# Nanobody designs against a Metabacillus PqqD family chaperone

Target, a PqqD family peptide modification chaperone (possibly one domain of it): MINKKPVLDYLINIKKAGKDTYLIRGRESWVLNDVAEEVCMLATGKNTVGEMSKLISTKFNEKENVVQDDIKDLLLYFERENIIKF

Starting nanobody: QVQLQESGGGLVQAGGSLTLSCAVSGLWTRRLFVGWFRQAPGKEREFVAAISLKSGSTYYTDSVKGRFTISRDNAKNTVFLQMNSLKPEDTAVYYCAAPWVITRPDDDDERFYHYWGQGTQVTVSS

The predicted pose of the binder on its target:
């Protein structure tokens, strides 16, 4: 997974409303936390999971290897829900 | 990794009060939502309450509104569930849980909760 370049599914729209950020796909919606929002913003097909982990670890001042493990778990969940593709 | 540990369960008489705690440890603690679910004997697990650790926004199932209060102490990475006016129907194992995302607030689904505690028993006697 580390070298894969995830991309947000074409049908997903990111919308901000107040302090919250949402993914919207038709009638479905998800409210994101700050970390999940950053993963979605970086899921452009141009960043590897390793590169995402480094960027996110720097932004949130967290250890890169622990960030990578959490992001892998999140990305597997998003793939299962068809929110992202590898 | 995020870890969740419940405490504060026990036996209490109907009409009494009890406070549950959920200690949150690991990375991302201030960026999580934290929710409480409960499972009564012979029933499916049901949503009770949730709080955003970022915004402090709270959500409650109808059967506990006015009786339960969810709150947070971000300095201690702890979420509290204050349960007042307890009824025998509140008897259950209570789980705290944290998702990366929340589905629509009025249909909160345990399948989107990624991290779970081991549960704490609350027994309300008549």
């Amino acid at each position: 997974m580390i070298n894969k370049k995830p991309v947000l599914d074409y049908l997903i729209n990111i919308k901000k409303a107040g302090k919250d950020t949402y993914l919207i796909r038709g009638r479905e919606s998800w409210v994101l936390n700050d970390v999940a929002e950053e993963v979605c913003m970086l899921a452009t097909g141009k960043n590897t999971v390793g590169e995402m982990s480094k960027l996110i670890s720097t932004k949130f001042n967290e250890k890169e290897n622990v960030v990578q493990d959490d992001i892998k778990d999140l990305l597997l969940y998003f793939e299962r829900e068809n929110i992202i593709k590898f | 990794q995020v870890q969740l540990q419940e405490s504060g369960g026990g036996l209490v008489q109907a009409g009494g009060s009890l406070t549950l705690s959920c200690a949150v440890s690991g990375l991302w603690t201030r960026r999580l939502f934290v929710g409480w679910f409960r499972q009564a004997p012979g029933k499916e697990r049901e949503f009770v309450a949730a709080i955003s650790l970022k915004s402090g926004s709270t959500y409650y199932t109808d059967s506990v509104k006015g009786r339960f209060t969810i709150s947070r102490d971000n300095a201690k990475n702890t979420v509290f569930l204050q349960m007042n006016s307890l009824k025998p129907e509140d008897t259950a194992v209570y789980y705290c849980a944290a998702p990366w995302v929340i589905t629509r607030p009025d249909d909160d689904d345990e399948r989107f909760y990624h991290y779970w505690g081991q549960g704490t028993q609350v027994t309300v006697s008549s």

The site combines a target strand around Trp30, Val31 and Leu32, the adjoining Asn33, and a helical face bearing Asp70, Leu74, Tyr77 and Phe78. The starting binder meets it mainly through CDR1 and CDR3, while its CDR2 residue Lys54 forms a salt bridge with target Asp34.

All structures and binding effects here are computed, not measured. Numbering is sequential along each chain, with no antibody scheme, and every swap is in the binder.

## Design 1: T29G, R30I, P105G

The T29G, R30I, P105G variant is a drop, predicted to bind worse than the start. None of the original residues holds a steady target contact, and the variant cannot be placed reliably. Two new glycines may loosen CDR1 and CDR3.

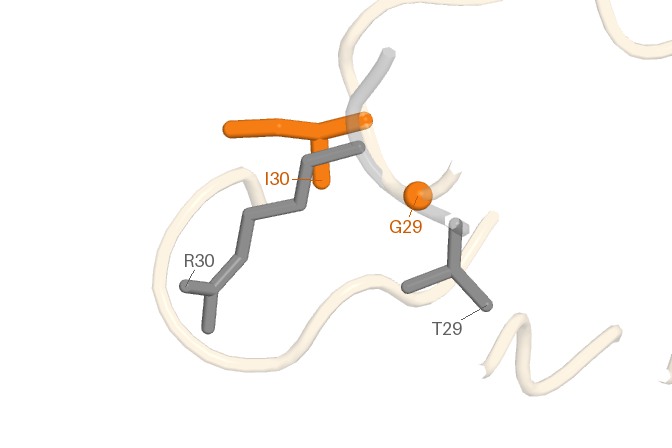
R30I and T29G, with no target residue near enough to draw; close-ups show old side chains gray, new ones orange and target residues blue. Here and below, any dashes link polar atoms that lie close in one sampled model; the description keeps to bonds found in a majority of the models.

## Design 2: L27V, R31N, V101M

Let's talk about L27V, R31N and V101M. Together they help predicted binding, making this the running best.

The pose shifts. Binder Val101 lay against target Trp30, Leu32 and Phe78. Met101 instead meets Asp70 and Leu74 and takes over Trp100's backbone hydrogen bond to target Asn33. Binder Ile102 now fills the hydrophobic patch, and Thr103 pairs with target Val31, suggesting that CDR3 has slid by one residue to a better fit.

In CDR1, Val27 keeps leucine's contacts, while Asn31 gives up arginine's with target Asp34 and Phe60. No single swap can take the credit.

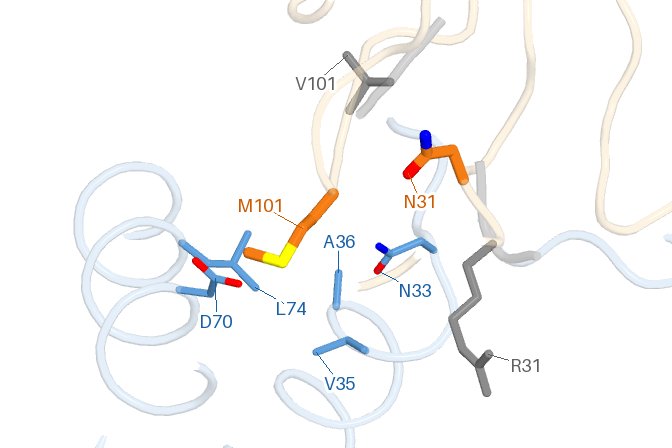
V101M and R31N, with the old binder laid onto the new pose, near target Asn33, Asp70 and Leu74.

## Design 3: V27L, M101A

The predicted affinity of the V27L, M101A variant, set against the running best, comes out far behind. Binder Leu27 keeps target Glu62 but loses Val66. Ala101 retains the backbone bond and touches target Leu74, but loses methionine's packing against Asn33 and Asp70, probably leaving a gap.

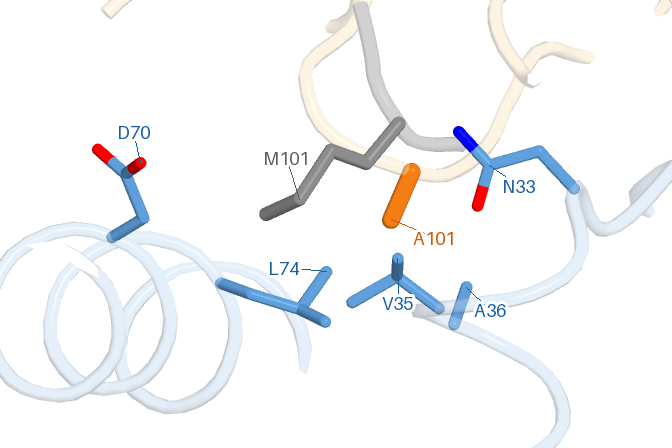
M101A beside target Asn33, Asp70 and Leu74.

## Design 4: R104Q

The R104Q variant is a drop, expected to bind worse. In CDR3, Arg104 forms salt bridges with target Glu28 and Glu81, hydrogen-bonds to the Ser29 backbone and rests against Trp30. Glutamine only grazes Ser29 and Trp30. A neutral side chain seems less suited to this acidic corner.

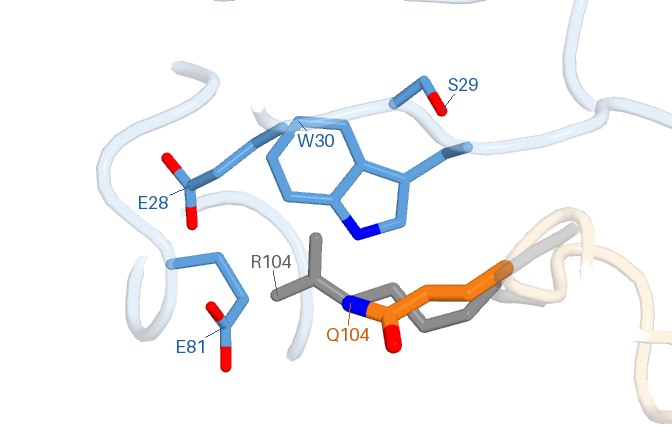
R104Q with target Glu28, Ser29, Trp30 and Glu81.

## Design 5: S55L, M101Q, I102L

Next come S55L, M101Q and I102L. They badly hurt predicted binding, and no dependable pose emerges. Ser55 in CDR2 only brushes target Lys19 and Asp20, so the likelier trouble is in CDR3, where position 101 turns polar and 102 changes shape.

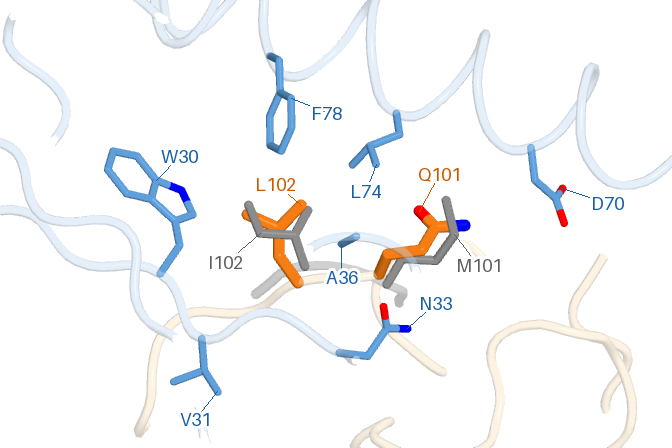
I102L and M101Q near target Trp30, Asn33, Leu74 and Phe78.

## Design 6: L32N, I102M

The modelled affinity of the L32N, I102M variant comes out behind the running best. Binder Asn32 trades leucine's packing against target Val31 and Leu32 for a hydrogen bond to the Leu32 backbone. Met102 touches the same residues as isoleucine, while binder Trp100 loses target Tyr77 and Arg104 loses Glu81. Either swap could be responsible.

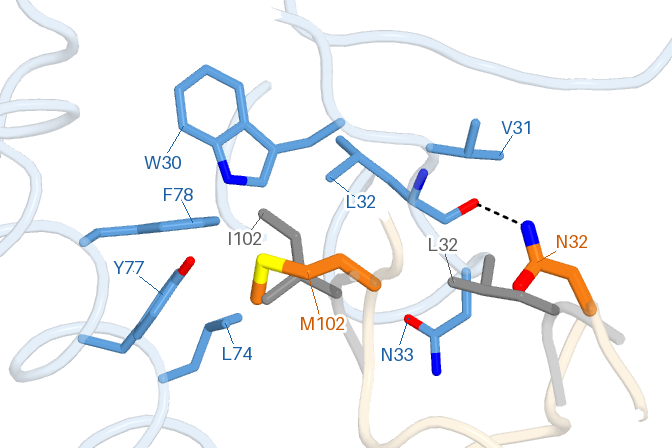
I102M and L32N along target Trp30 to Asn33, with Leu74, Tyr77 and Phe78.

## Design 7: R104K

The R104K variant brings no predicted gain or loss, so arginine stays. Lysine keeps the contact with target Trp30 but lacks the salt bridges and the Ser29 bond. Since glutamine fares worse, positive charge and contact with the ring may matter more than those particular bonds.

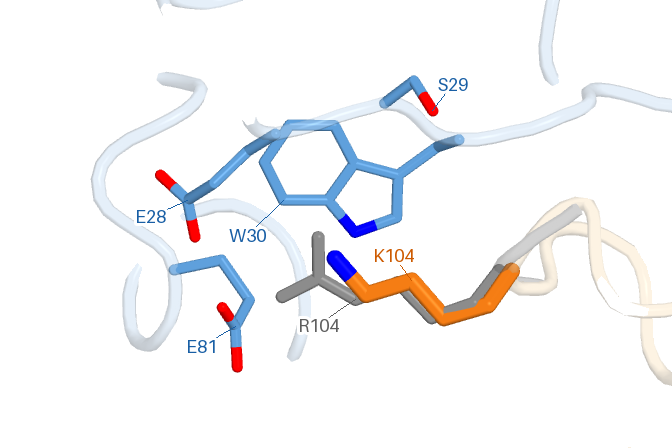
R104K with target Glu28, Ser29, Trp30 and Glu81.

## Design 8: K54R, I102L, T103V

Consider K54R, I102L and T103V. They sharply hurt predicted binding and leave the pose uncertain. In the running best, Lys54 engages target Lys19, Asp34 and Glu37, Ile102 fills the hydrophobic patch, and Thr103 pairs with the target strand. The swaps look conservative, but all three alter interface residues, and their effects cannot be separated.

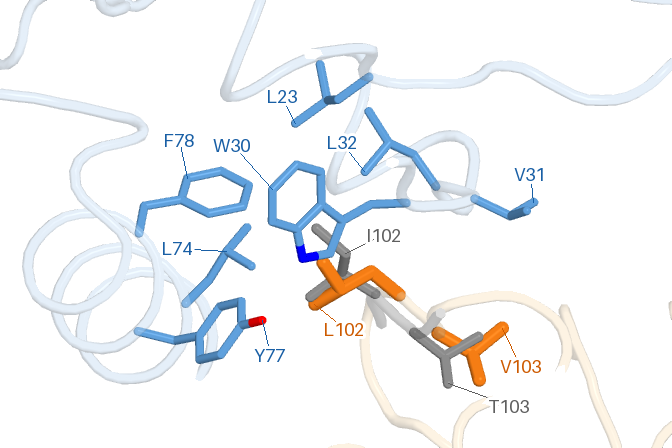
I102L and T103V near target Trp30, Val31, Leu32 and Phe78.

## Design 9: R30I, L32N

The predicted affinity of the R30I, L32N variant comes out ahead, and it becomes the running best.

Binder Arg30 hardly reached target Asn33, whereas Ile30 hydrogen-bonds to it through its backbone. Binder Asn32 again replaces packing with a bond to the target Leu32 backbone. Binder Trp28 and Asn31 gain bonds to target Asn33 and Val31, respectively. This CDR1 network apparently outweighs losing the target Val66 contact and Glu81 salt bridge. Both swaps appeared earlier in losing designs, so their company matters.

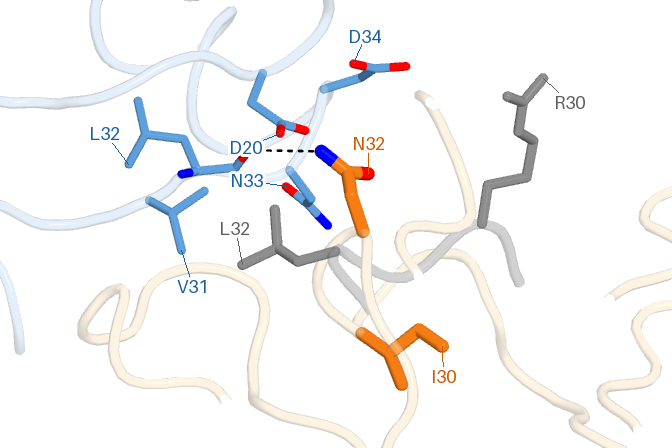
L32N and R30I beside target Val31, Leu32, Asn33 and Asp34.

## Design 10: M101A

The M101A variant is a drop, predicted to bind far worse. Methionine lies against target Asn33 and Leu74, and with alanine the complex cannot be modelled with confidence. Alanine can still form backbone bonds, so the long side chain is probably what is missed.

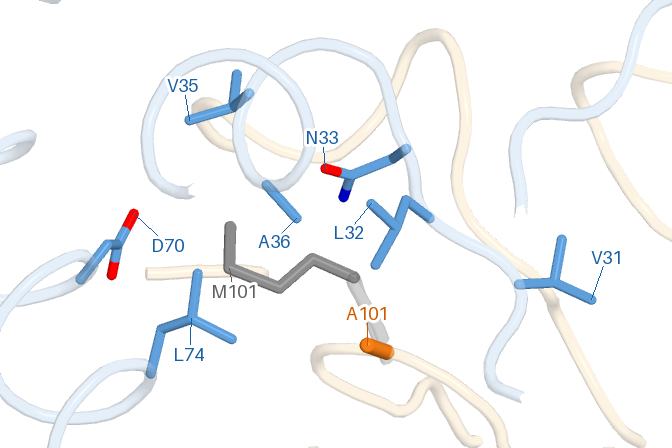
M101A near target Asn33, Val35 and Leu74.

## Design 11: I102M

Let's talk about I102M. It greatly hurts predicted binding. Methionine touches the same target residues as isoleucine: Trp30, Leu32, Leu74, Tyr77 and Phe78. Binder Trp28 loses its bond to target Asn33, but the contacts hardly explain so large a fall. Isoleucine's compact, β-branched shape may fit better and steady the strand pairing on either side.

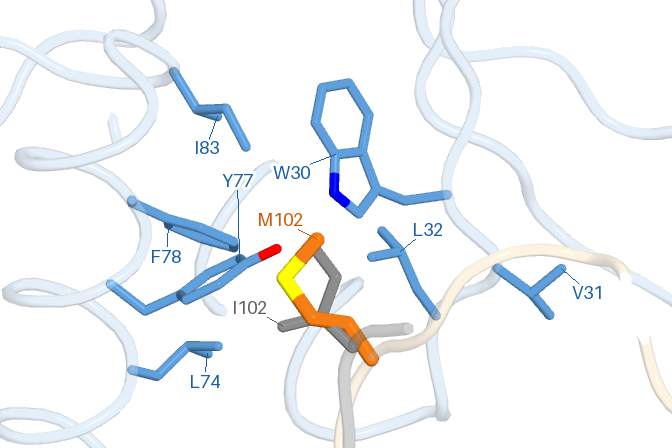
I102M among target Trp30, Leu32, Leu74, Tyr77 and Phe78.

## Design 12: N32T, W100Y

The computed affinity of the N32T, W100Y variant comes out far behind the running best. Binder Thr32 touches target Leu32 but loses the hydrogen bond, and three neighbouring CDR1 bonds go too. Tyr100 bonds to the target Asp70 backbone but gives up tryptophan's contacts with Leu74 and Tyr77. That bond and a new one from binder Asn31 to target Asp34 apparently cannot compensate.

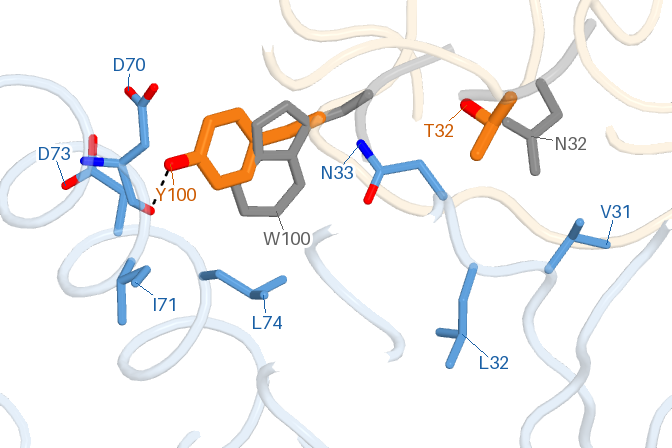
W100Y and N32T near target Leu32, Asn33, Asp70, Asp73 and Leu74.

## Design 13: H114N

The H114N variant is a keeper, predicted to bind better, and is now the running best. This CDR3 position touched target Asp73 in the starting pose, but here neither histidine nor asparagine makes a lasting contact. The contacts do not explain the gain.

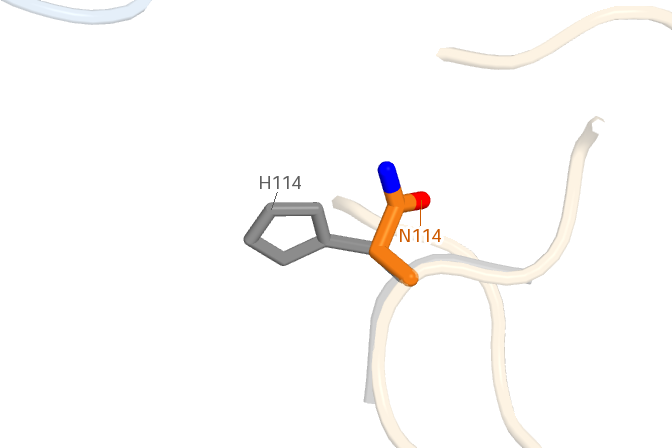
H114N, with no target residue close enough to draw.

## Design 14: V34M, M101A, I102M

Now take V34M, M101A and I102M. They severely hurt predicted binding, with no trustworthy pose. Binder Val34 has no steady target contact. Each CDR3 swap has already cost heavily alone, so the result says little about V34M.

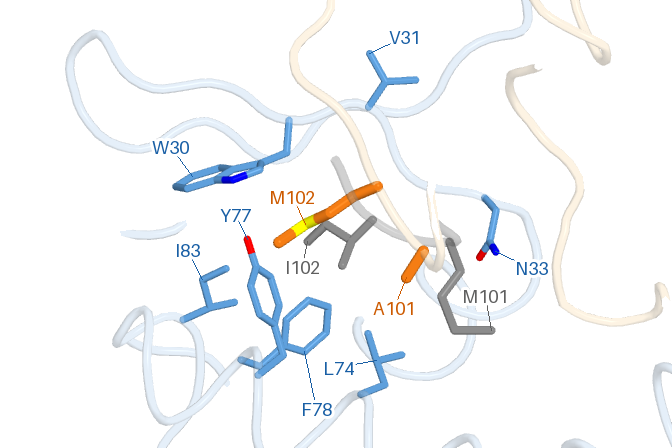
I102M and M101A near target Trp30, Asn33, Leu74 and Phe78.

## Design 15: N31T, I102L, T103I

The expected affinity of the N31T, I102L, T103I variant comes out far behind the running best, and its placement is unresolved. Binder Asn31 and Thr103 both hydrogen-bond to the target Val31 backbone, so the swaps may disturb that pairing from both loops. Every design with Leu102 has lost its pose, though always alongside other swaps.

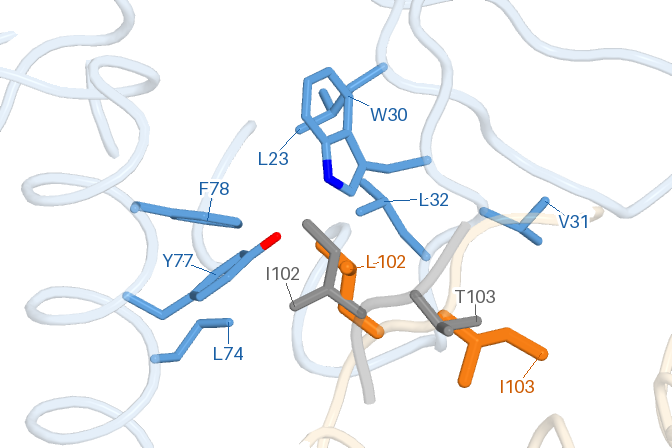
I102L and T103I near target Trp30, Val31, Leu32 and Tyr77.

## Design 16: S52T, I102M

The S52T, I102M variant is a drop, modelled to bind far worse. In CDR2, Thr52 loses serine's faint contact with target Asp20. Met102 again keeps isoleucine's neighbours, while binder Asn32 loses its bond to target Leu32. Given its result alone, I102M is the likelier cause.

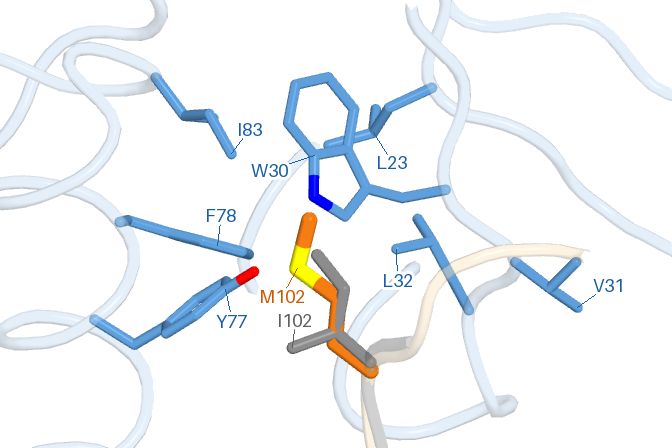
I102M among target Trp30, Leu32, Tyr77 and Phe78.

## Design 17: W100Y

Let's talk about W100Y. It strongly hurts predicted binding, and the variant has no reliable position on the target. Binder Trp100 covers target Asp73, Leu74 and Tyr77. Tyrosine's smaller ring probably covers too little of this helical face.

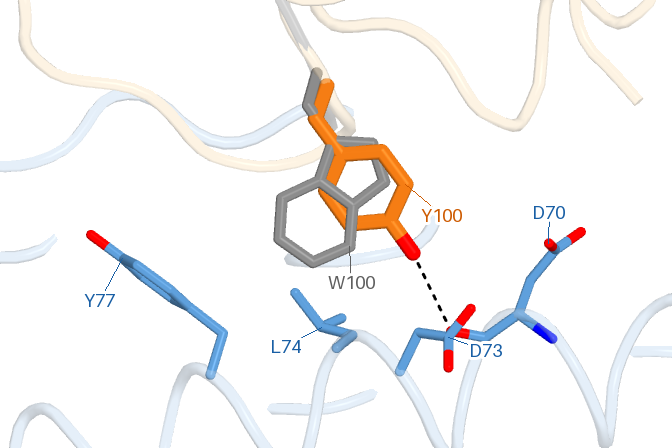
W100Y beside target Asp70, Asp73, Leu74 and Tyr77.

## Design 18: V27L, W100Y, I102M

The predicted affinity of the V27L, W100Y, I102M variant comes out far behind the running best, again without a credible pose. Binder Val27 no longer holds a steady target contact. The other two swaps reshape the side chains around target Leu74 and Tyr77, and either could account for the loss.

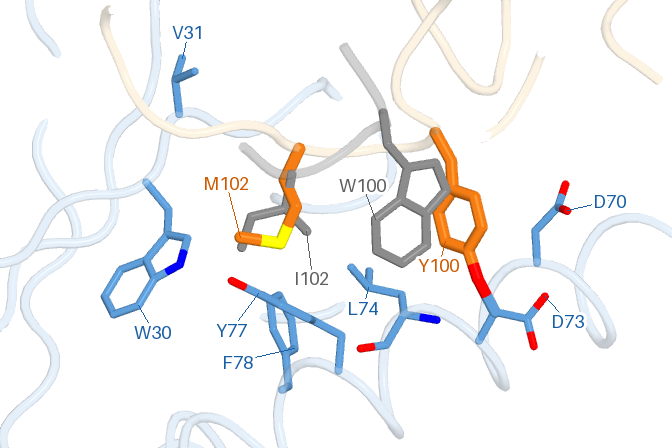
I102M and W100Y near target Trp30, Asp73, Leu74, Tyr77 and Phe78.

## The overall best

Design 13 is the best, carrying L27V, R30I, R31N, L32N, V101M and H114N. It is predicted to bind far better than the start, with a confidently modelled interface.

Final sequence: QVQLQESGGGLVQAGGSLTLSCAVSGVWTINNFVGWFRQAPGKEREFVAAISLKSGSTYYTDSVKGRFTISRDNAKNTVFLQMNSLKPEDTAVYYCAAPWMITRPDDDDERFYNYWGQGTQVTVSS

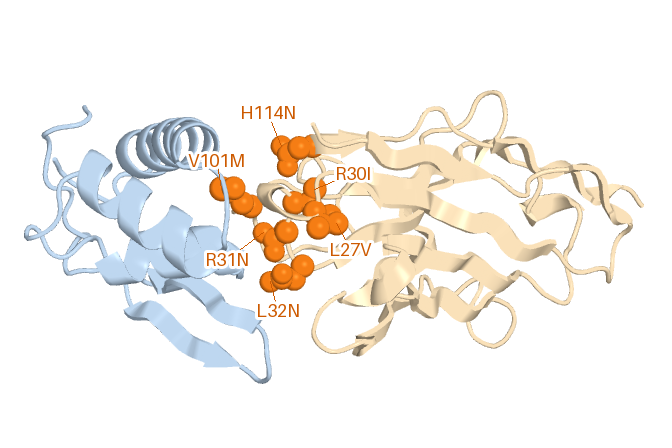
The final complex, with the target pale blue, the binder pale orange and side chains that differ from the start as orange spheres.

## What this target wants

The predictions favor a CDR3 that pairs with the target strand through the backbones of binder 101 and 103 while filling the neighbouring hydrophobic surface. That calls for tryptophan's broad ring at 100, a long nonpolar methionine at 101 and β-branched isoleucine at 102. Binder 104 is best kept positive, as arginine or lysine, near target Glu28 and Trp30.

In CDR1, the favored arrangement has Trp28 against target Val35, Phe60 and Val67, the Ile30 backbone bonded to target Asn33, and asparagines at 31 and 32 bonded to the target backbone. Binder Lys54 keeps its salt bridge with target Asp34, though neither it nor Trp28 is tested alone. Asparagine is preferred to histidine at binder 114, for reasons that remain unclear.

The predictions argue against tyrosine at 100, alanine at 101, methionine at 102 and glutamine at 104. Leucine at 102 is suspect, but appears only in combinations. Around this hydrophobic patch, even a similar side chain with the same neighbours can carry a large predicted cost.